# Interface chemistry of a minibinder for ribosomal protein bS16

The target is small ribosomal subunit protein bS16: MVKLRLKRFGRRNRSHYRITAVDGRRPRDSRVLEELGWYDPRAKTADQQVSLNRERIEHWLSVGAQPSDTLRNLLVRHGIVVRNK

The starting design is a helical minibinder of 92 residues: SYPPALQRLIHSVFPFLFAVENNPELPAEIHRLGKRILRALNEEDYDELARLVKAMKKEVAKVHDEELEEMLEQIERNIEEVIREQAKAAAQ

Predicted complex (target, then binder):
């Protein structure tokens, strides 16, 4: 089962996040299948705080990938339709 | 788009919730509070959000995670700003 998650990167006090598609079936086999965007909480403007690869996100959603509840909420707030079923 | 104060609140809350979700070893109460925080944000219940963030600060202090604590301090400031802006708008 593919999941859409944020992974934390960067240095202490300079953390940033990448939105990723991962294989969530087993922890040892959890690989990043694709990077789908990024999120920088320290950016000065809202447009600079998040970047979403909409085409690739929509592709993974169309093949049944499941975002976490938090990521789902973020995607909906940015105009990406997320269907549960 | 959202008013700037609300936008800052939303963008401070999501990194915190993602950090909690990415750390399943955190105590279950922190995960439960995280879900409640997301719900309060979605329901635009900022008084409840403030209450939940205060509760979360107590639980996060127990795990000694400085980054999560810093995120919660920023979230708390942003909640106060949103509440102030809503009170100002209502007085007009």
């Amino acid at each position: 089962m593919v999941k859409l998650r944020l992974k934390r990167f960067g240095r202490r006090n300079r953390s940033h996040y990448r939105i990723t598609a991962v294989d969530g079936r087993r922890p040892r086999d959890s690989r990043v299948l694709e990077e789908l965007g990024w999120y920088d909480p320290r950016a000065k403007t809202a447009d600079q705080q998040v970047s979403l690869n909409r085409e690739r996100i929509e592709h993974w959603l169309s093949v049944g990938a499941q975002p976490s509840d938090t990521l789902r909420n973020l995607l909906v707030r940015h105009g990406i339709v997320v269907r549960n079923k | 788009s959202y008013p700037p104060a609300l936008q800052r609140l939303i963008h401070s809350v999501f990194p915190f919730l993602f950090a909690v979700e990415n750390n399943p070893e955190l105590p279950a109460e922190i995960h439960r509070l995280g879900k409640r925080i997301l719900r309060a944000l979605n329901e635009e219940d900022y008084d409840e959000l403030a209450r939940l963030v205060k509760a979360m600060k107590k639980e996060v202090a127990k795990v000694h995670d400085e980054e999560l604590e810093e995120m919660l301090e920023q979230i708390e400031r942003n909640i106060e700003e949103v509440i102030r802006e809503q009170a100002k708008a209502a007085a007009q």

The site on the target spans strands bearing Leu6, Arg8, Tyr17 and Tyr39, helices bearing Gln49, Asp69, Thr70, Asn73, Leu74 and Arg77, and loops bearing Arg12, Arg28, Pro41, Arg42 and Ser68. All structures and binding outcomes here come from computation rather than experiment.

Each mutant is made from the current lead, the best design so far, and compared with it. Swaps always refer to the binder and carry forward only when a mutant takes the lead.

## Helix 1 and its neighbouring helices

The starting design has no reliably modelled position on the target, so what its residues touch is unknown. The first mutant carries F14N in helix 1. Its predicted interaction loses strength against the current lead. It cannot be placed reliably either, but the loss suggests that a large nonpolar ring suits this position better than a small amide.

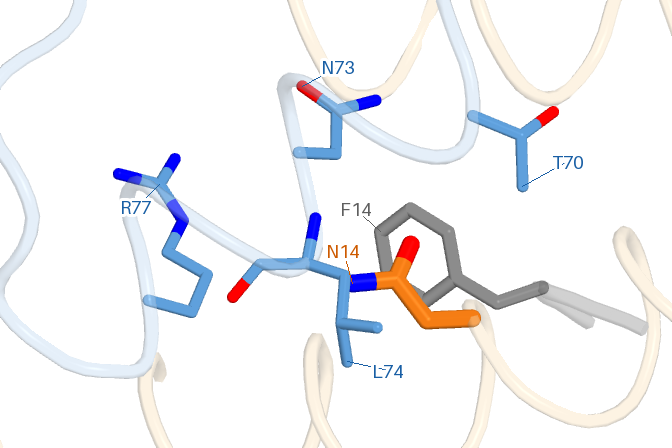
F14N is shown with the old side chain gray, the new one orange, and target Thr70, Asn73, Leu74 and Arg77 blue. Throughout, dashed lines are the polar contacts of just the one model drawn; a bond that most other predictions lack is treated as absent in the text.

P15L removes a proline from helix 1, while L41Y puts an aromatic ring in helix 2. The pair is a predicted loss for binding. With no dependable pose, neither swap can be singled out.

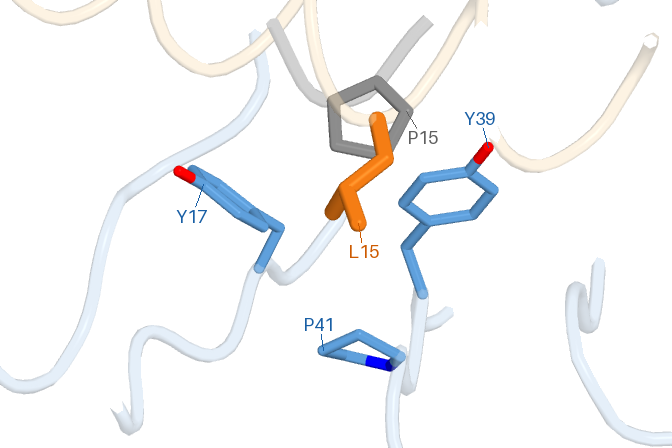
P15L is shown with target Tyr17, Tyr39 and Pro41.

H11L makes a helix 1 position nonpolar, and E21K reverses a charge farther along. With these swaps, modelled binding suffers. The placement remains uncertain and offers no explanation.

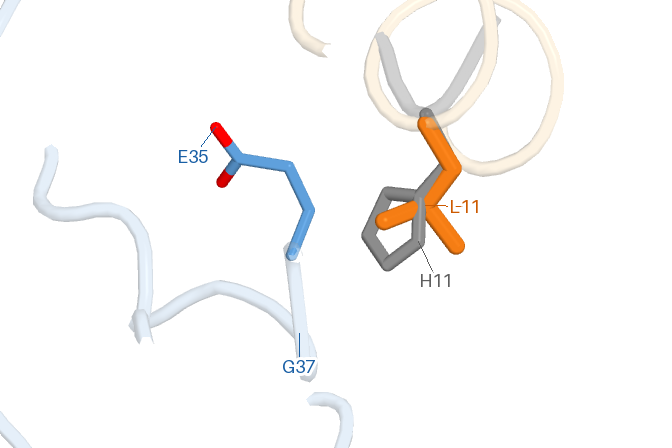
H11L appears with target Glu35 and Gly37, the old binder laid onto the new pose.

Consider F14K in helix 1 with E70Q in helix 4, which together tend to worsen predicted binding. No trustworthy contacts emerge. Losing the Phe14 ring may matter again, though both swaps also make the binder more positive opposite an arginine-rich site.

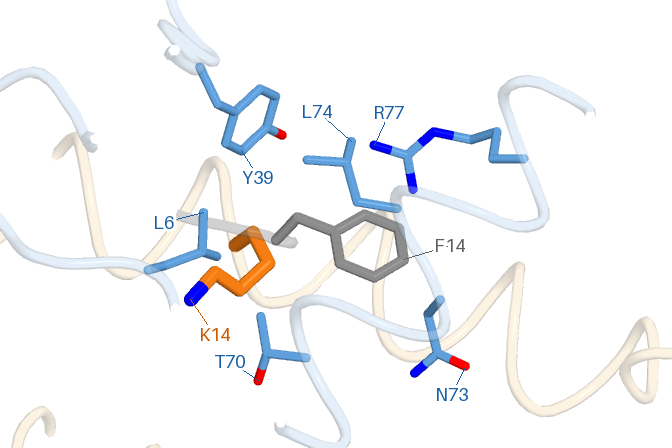
F14K is shown among target Leu6, Tyr39, Thr70, Asn73, Leu74 and Arg77.

K54E and M56Q reverse a charge and replace a nonpolar side chain in helix 3. The computed interaction keeps roughly the strength of the current lead, which stays in place. The pose is still unresolved, and these positions may lie away from the target.

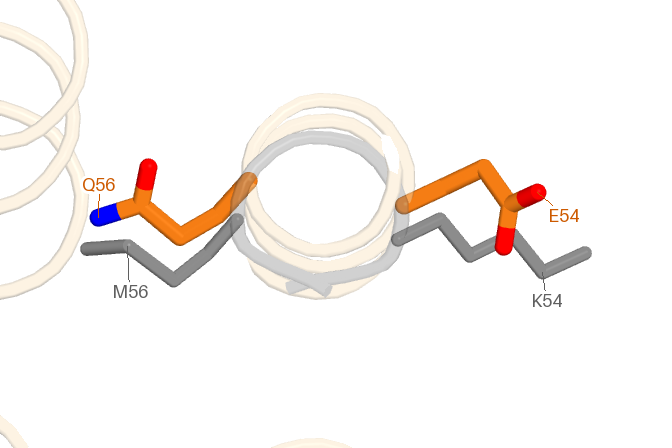
K54E and M56Q are shown with no target residue close enough to draw.

## Along the face of helix 1

F18Y adds a hydroxyl to a helix 1 ring. The swap is a loss for computed binding. The extra bulk or polarity may be unwelcome, but there are no reliable contacts to confirm this.

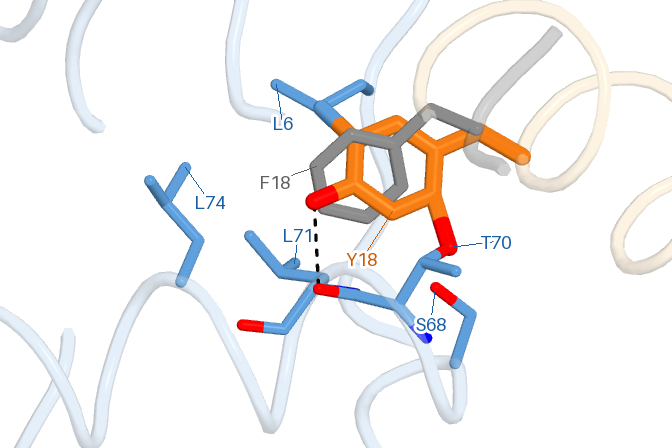
F18Y is shown with target Leu6, Ser68, Thr70, Leu71 and Leu74.

Within helix 1, I10D puts an acid in place of a nonpolar residue, and E21S trades an acid for a short hydroxyl side chain. Here predicted binding suffers. The model settles on no clear pose, leaving the cause open.

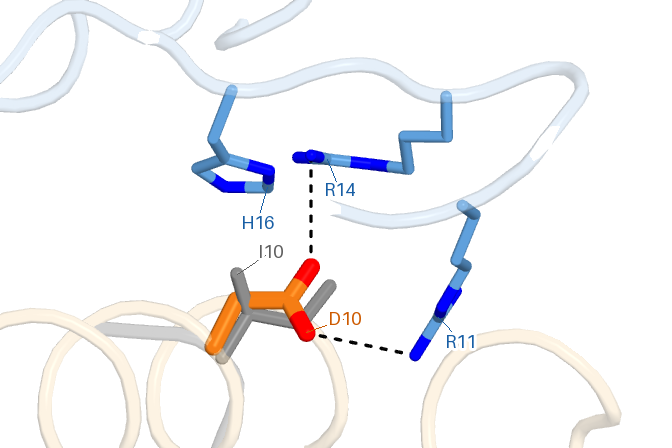
I10D appears with target Arg11, Arg14 and His16, the old binder laid onto the new pose.

Consider I10V, which trims one carbon from the same isoleucine and tends to leave modelled binding alone. Valine's similar branched, nonpolar shape may explain the tolerance. The placement stays doubtful, and the swap is not kept.

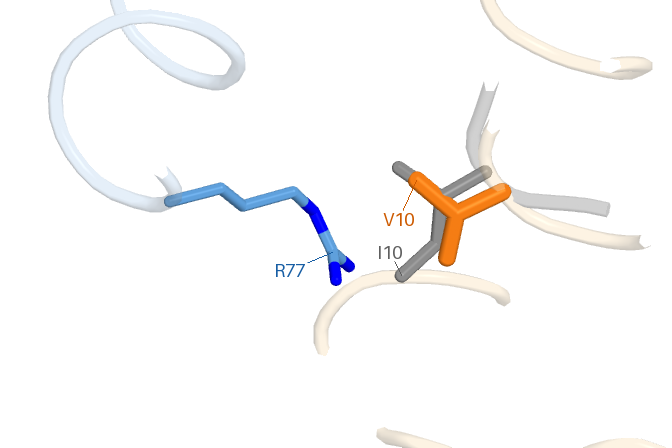
I10V is shown beside target Arg77.

Q7M replaces an amide with a thioether early in helix 1, accompanied by F18Y. This mutant's predicted interaction is weaker than that of the current lead. Its contacts are uncertain, but F18Y is unfavorable alone and could account for the result.

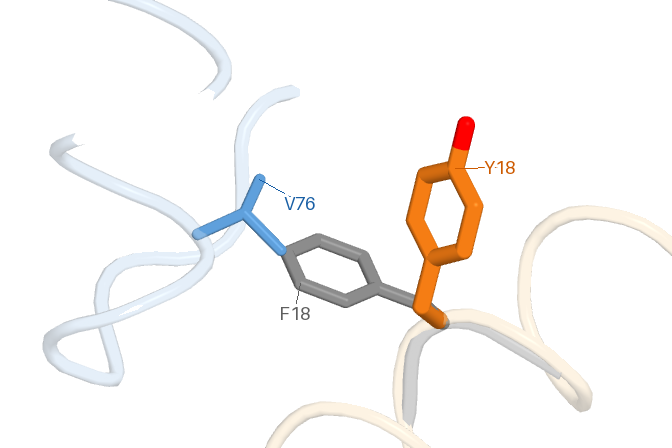
F18Y appears with target Val76, the old binder laid onto the new pose.

F14Y adds a hydroxyl in helix 1, while L38H brings a polar ring into helix 2. The combination is a modelled loss for binding. Either swap might spoil a nonpolar surface, although no firm pose supports that inference.

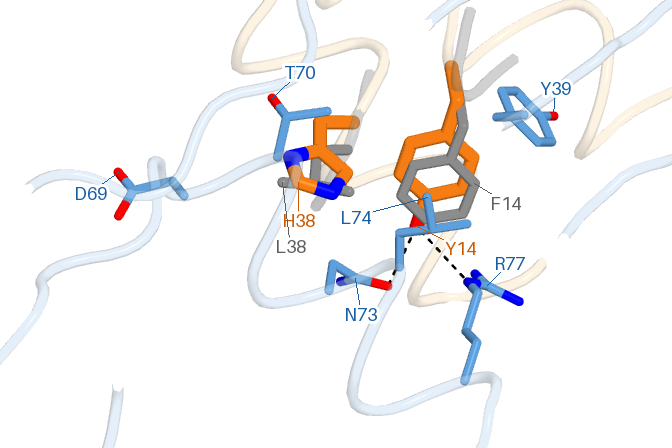
F14Y and L38H are shown with target Tyr39, Asp69, Thr70, Asn73, Leu74 and Arg77.

L17V shortens a helix 1 side chain, and N42Y enlarges one in helix 2. For this pair, computed binding suffers. The complex is too uncertain to show why.

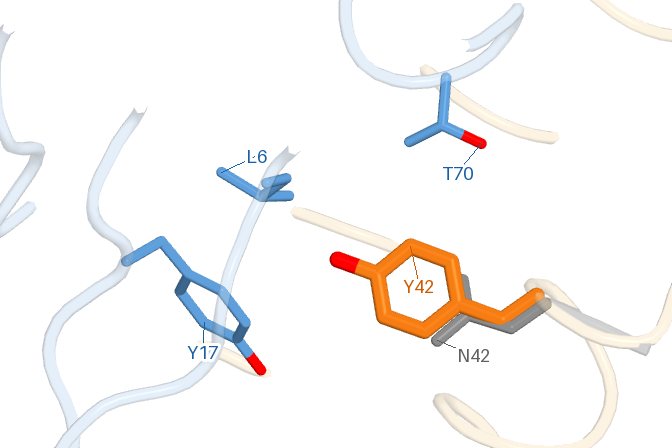
N42Y appears with target Leu6, Tyr17 and Thr70, the old binder laid onto the new pose.

Consider H11N, which exchanges a helix 1 imidazole for a smaller amide. It greatly improves predicted binding, and the mutant becomes the current lead. The binder now has a well-defined pose, in which its Asn11 hydrogen-bonds to target Tyr39 and Gln49 and rests against Pro41. An amide can both donate and accept hydrogen bonds, and asparagine probably presents those groups at a reach that histidine cannot match.

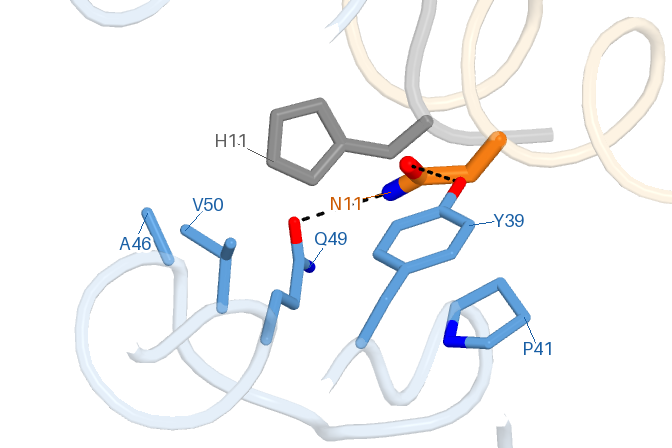
H11N is shown with target Tyr39, Pro41, Ala46, Gln49 and Val50.

N11M replaces that amide, while F18Q removes a ring lying against target Leu6, Tyr17, Tyr39 and Thr70. The modelled interaction loses a great deal of strength against the current lead, and the pose becomes unreliable. Methionine cannot reproduce the hydrogen bonds of Asn11, a plausible cause, but its effect cannot be separated from that of F18Q.

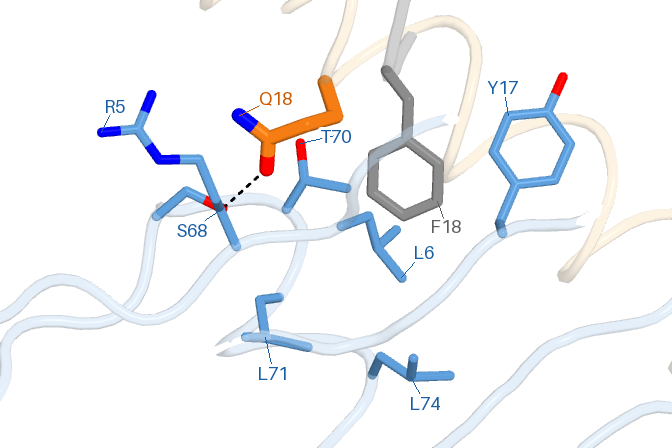
F18Q is shown with target residues including Leu6, Tyr17, Thr70 and Leu71.

N11D alone turns the amide that meets target Tyr39, Gln49 and Pro41 into a carboxylate. It is a predicted loss for binding. Asp11 keeps the hydrogen bonds to Tyr39 and Gln49 but no longer rests on Pro41. Its shape seems adequate, while its charge may be costly to withdraw from water beside neutral partners.

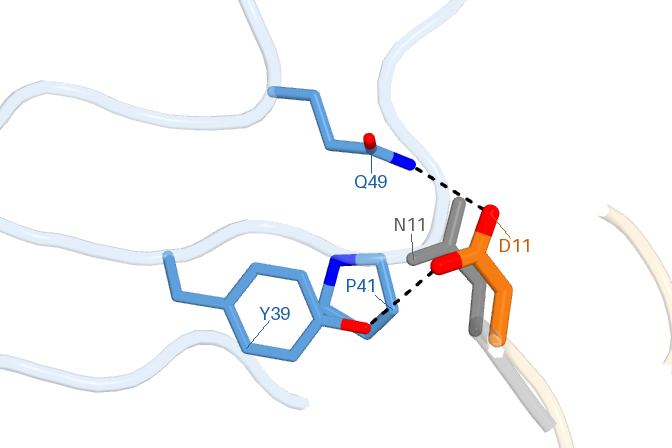
N11D is shown with target Tyr39, Pro41 and Gln49.

## The central patch and its polar flanks

E21K reverses the charge of a helix 1 glutamate that hydrogen-bonds to target Ser68 and to the side chain and backbone of Thr70. Alongside it, E66T replaces a helix 4 glutamate that only grazes target Arg12. Predicted binding suffers badly, and no dependable pose remains. Lysine cannot accept hydrogen bonds as glutamate does, which may explain the loss, though E66T could contribute.

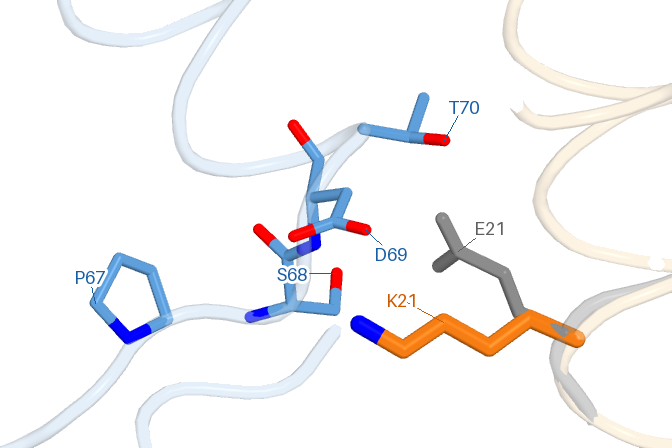
E21K appears with target Pro67, Ser68, Asp69 and Thr70, the mutant laid onto the earlier design's pose.

Consider L41W with E67W. Binder Leu41, in helix 2, just brushes target Arg77, while Glu67, in helix 4, forms a salt bridge with target Arg8 and lies against Arg12. The pair sharply worsens computed binding and leaves the placement uncertain. Both the lost charge pairing and the bulk of the tryptophans are possible causes.

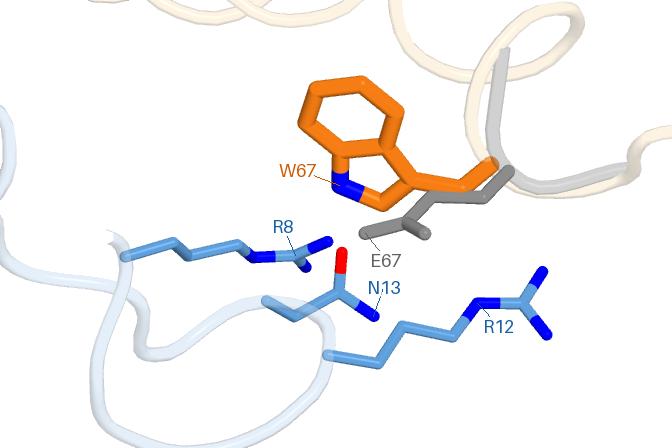
E67W appears with target Arg8, Arg12 and Asn13, the mutant laid onto the earlier design's pose.

F14V removes a ring nestled among target Tyr39, Thr70, Asn73, Leu74 and Arg77, and E21N shortens and neutralizes the partner of target Ser68 and Thr70. The predicted interaction is far weaker than that of the current lead. The mutant cannot be positioned with confidence. Both new side chains may be too short to reach the old partners.

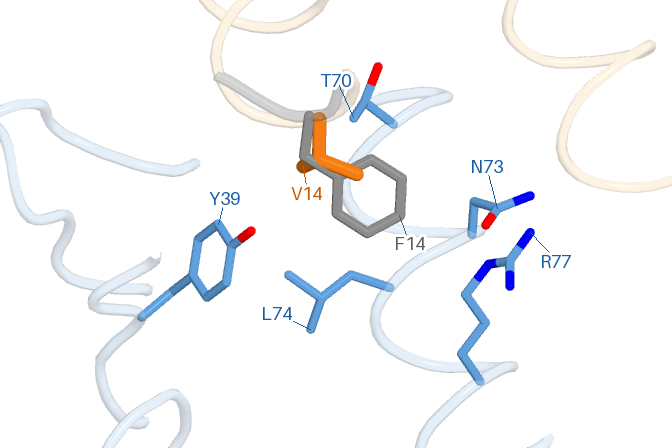
F14V appears with target Tyr39, Thr70, Asn73, Leu74 and Arg77, the mutant laid onto the earlier design's pose.

N42D alters a helix 2 amide that hydrogen-bonds to target Asn73, and Q74E alters a helix 4 amide with no persistent target contact. Together they are a gain for predicted binding, and both enter the current lead. Binder Asp42 keeps the bond to Asn73, while Glu74 forms a salt bridge with target Arg42. Added negative charge probably complements this basic surface, although neither swap is tested alone.

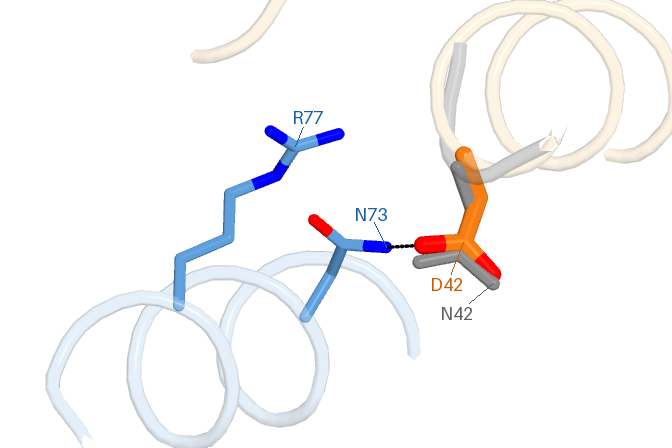
N42D is shown with target Asn73 and Arg77.

In helix 1, F18A removes a ring that now contacts target Leu6, Tyr17, Tyr39, Thr70 and Leu71, while A19D adds an acid where alanine has no lasting partner. With these swaps, modelled binding improves, and the mutant takes the lead. Ala18 still touches target Leu6 and Tyr17, and Asp19 forms a salt bridge with target Arg8 and a hydrogen bond to Tyr17.

Other contacts shift too. The backbone of binder Pro15 gains a hydrogen bond to target Tyr17, and binder Asn22 gains one to the backbone of target Leu6. Binder Leu17 leaves target Thr70, and Asp42 loses its bond to target Asn73. The smaller residue may let helix 1 settle toward the strands as Asp19 engages them, but the credit belongs to the pair.

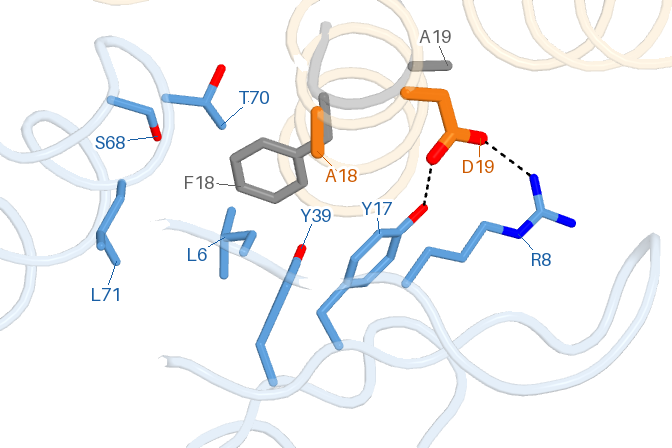
F18A and A19D are shown with target residues including Leu6, Arg8, Tyr17, Tyr39 and Thr70.

## The interface as a whole

The best design carries H11N, F18A, A19D, N42D and Q74E, and is predicted to bind far better than the start.

Its sequence is: SYPPALQRLINSVFPFLADVENNPELPAEIHRLGKRILRALDEEDYDELARLVKAMKKEVAKVHDEELEEMLEEIERNIEEVIREQAKAAAQ

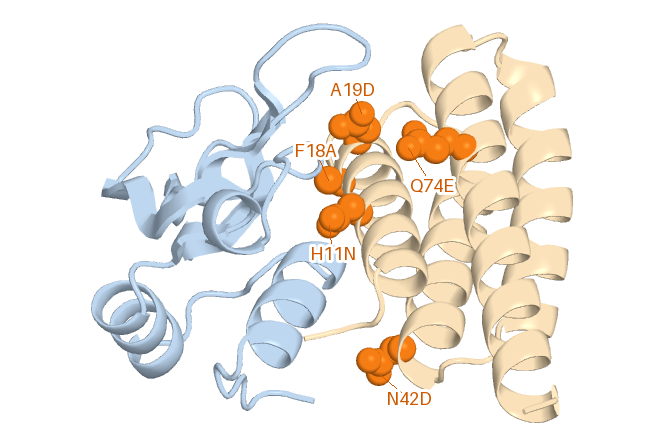
The final complex is shown with the target pale blue, the binder pale orange, and side chains that differ from the start as orange spheres.

The predictions favor an interface carried by helix 1. The clearest preference is for asparagine at binder position 11, offering a short, neutral amide to target Tyr39 and Gln49. Phenylalanine is favored at 14, between target Tyr39 and the helix bearing Leu74, with binder Pro15 against target Tyr17 and Pro41. Alanine at 18 is favored in combination with aspartate at 19. Binder Glu21 hydrogen-bonds to target Thr70 despite the nearby like charge of Asp69, and every mutant replacing it fares worse, though each also carries another swap.

Around this centre, the models favor acids facing the target's arginines. Binder Asp19 and Glu67 pair with Arg8, Glu66 and Glu70 with Arg12, Glu25 with Arg28, Asp42 with Arg77, and Glu74 with Arg42. Binder Lys35 supplies the opposite charge for target Asp69. None of these pairings is tested in isolation.

In the binder, the predictions disfavor histidine or aspartate at 11, asparagine at 14 and tyrosine at 18. On the weaker evidence of paired swaps, they also argue against other replacements of Phe14, nonpolar residues at 11, bulky aromatics at 41, and removal of the acids at 21 and 67.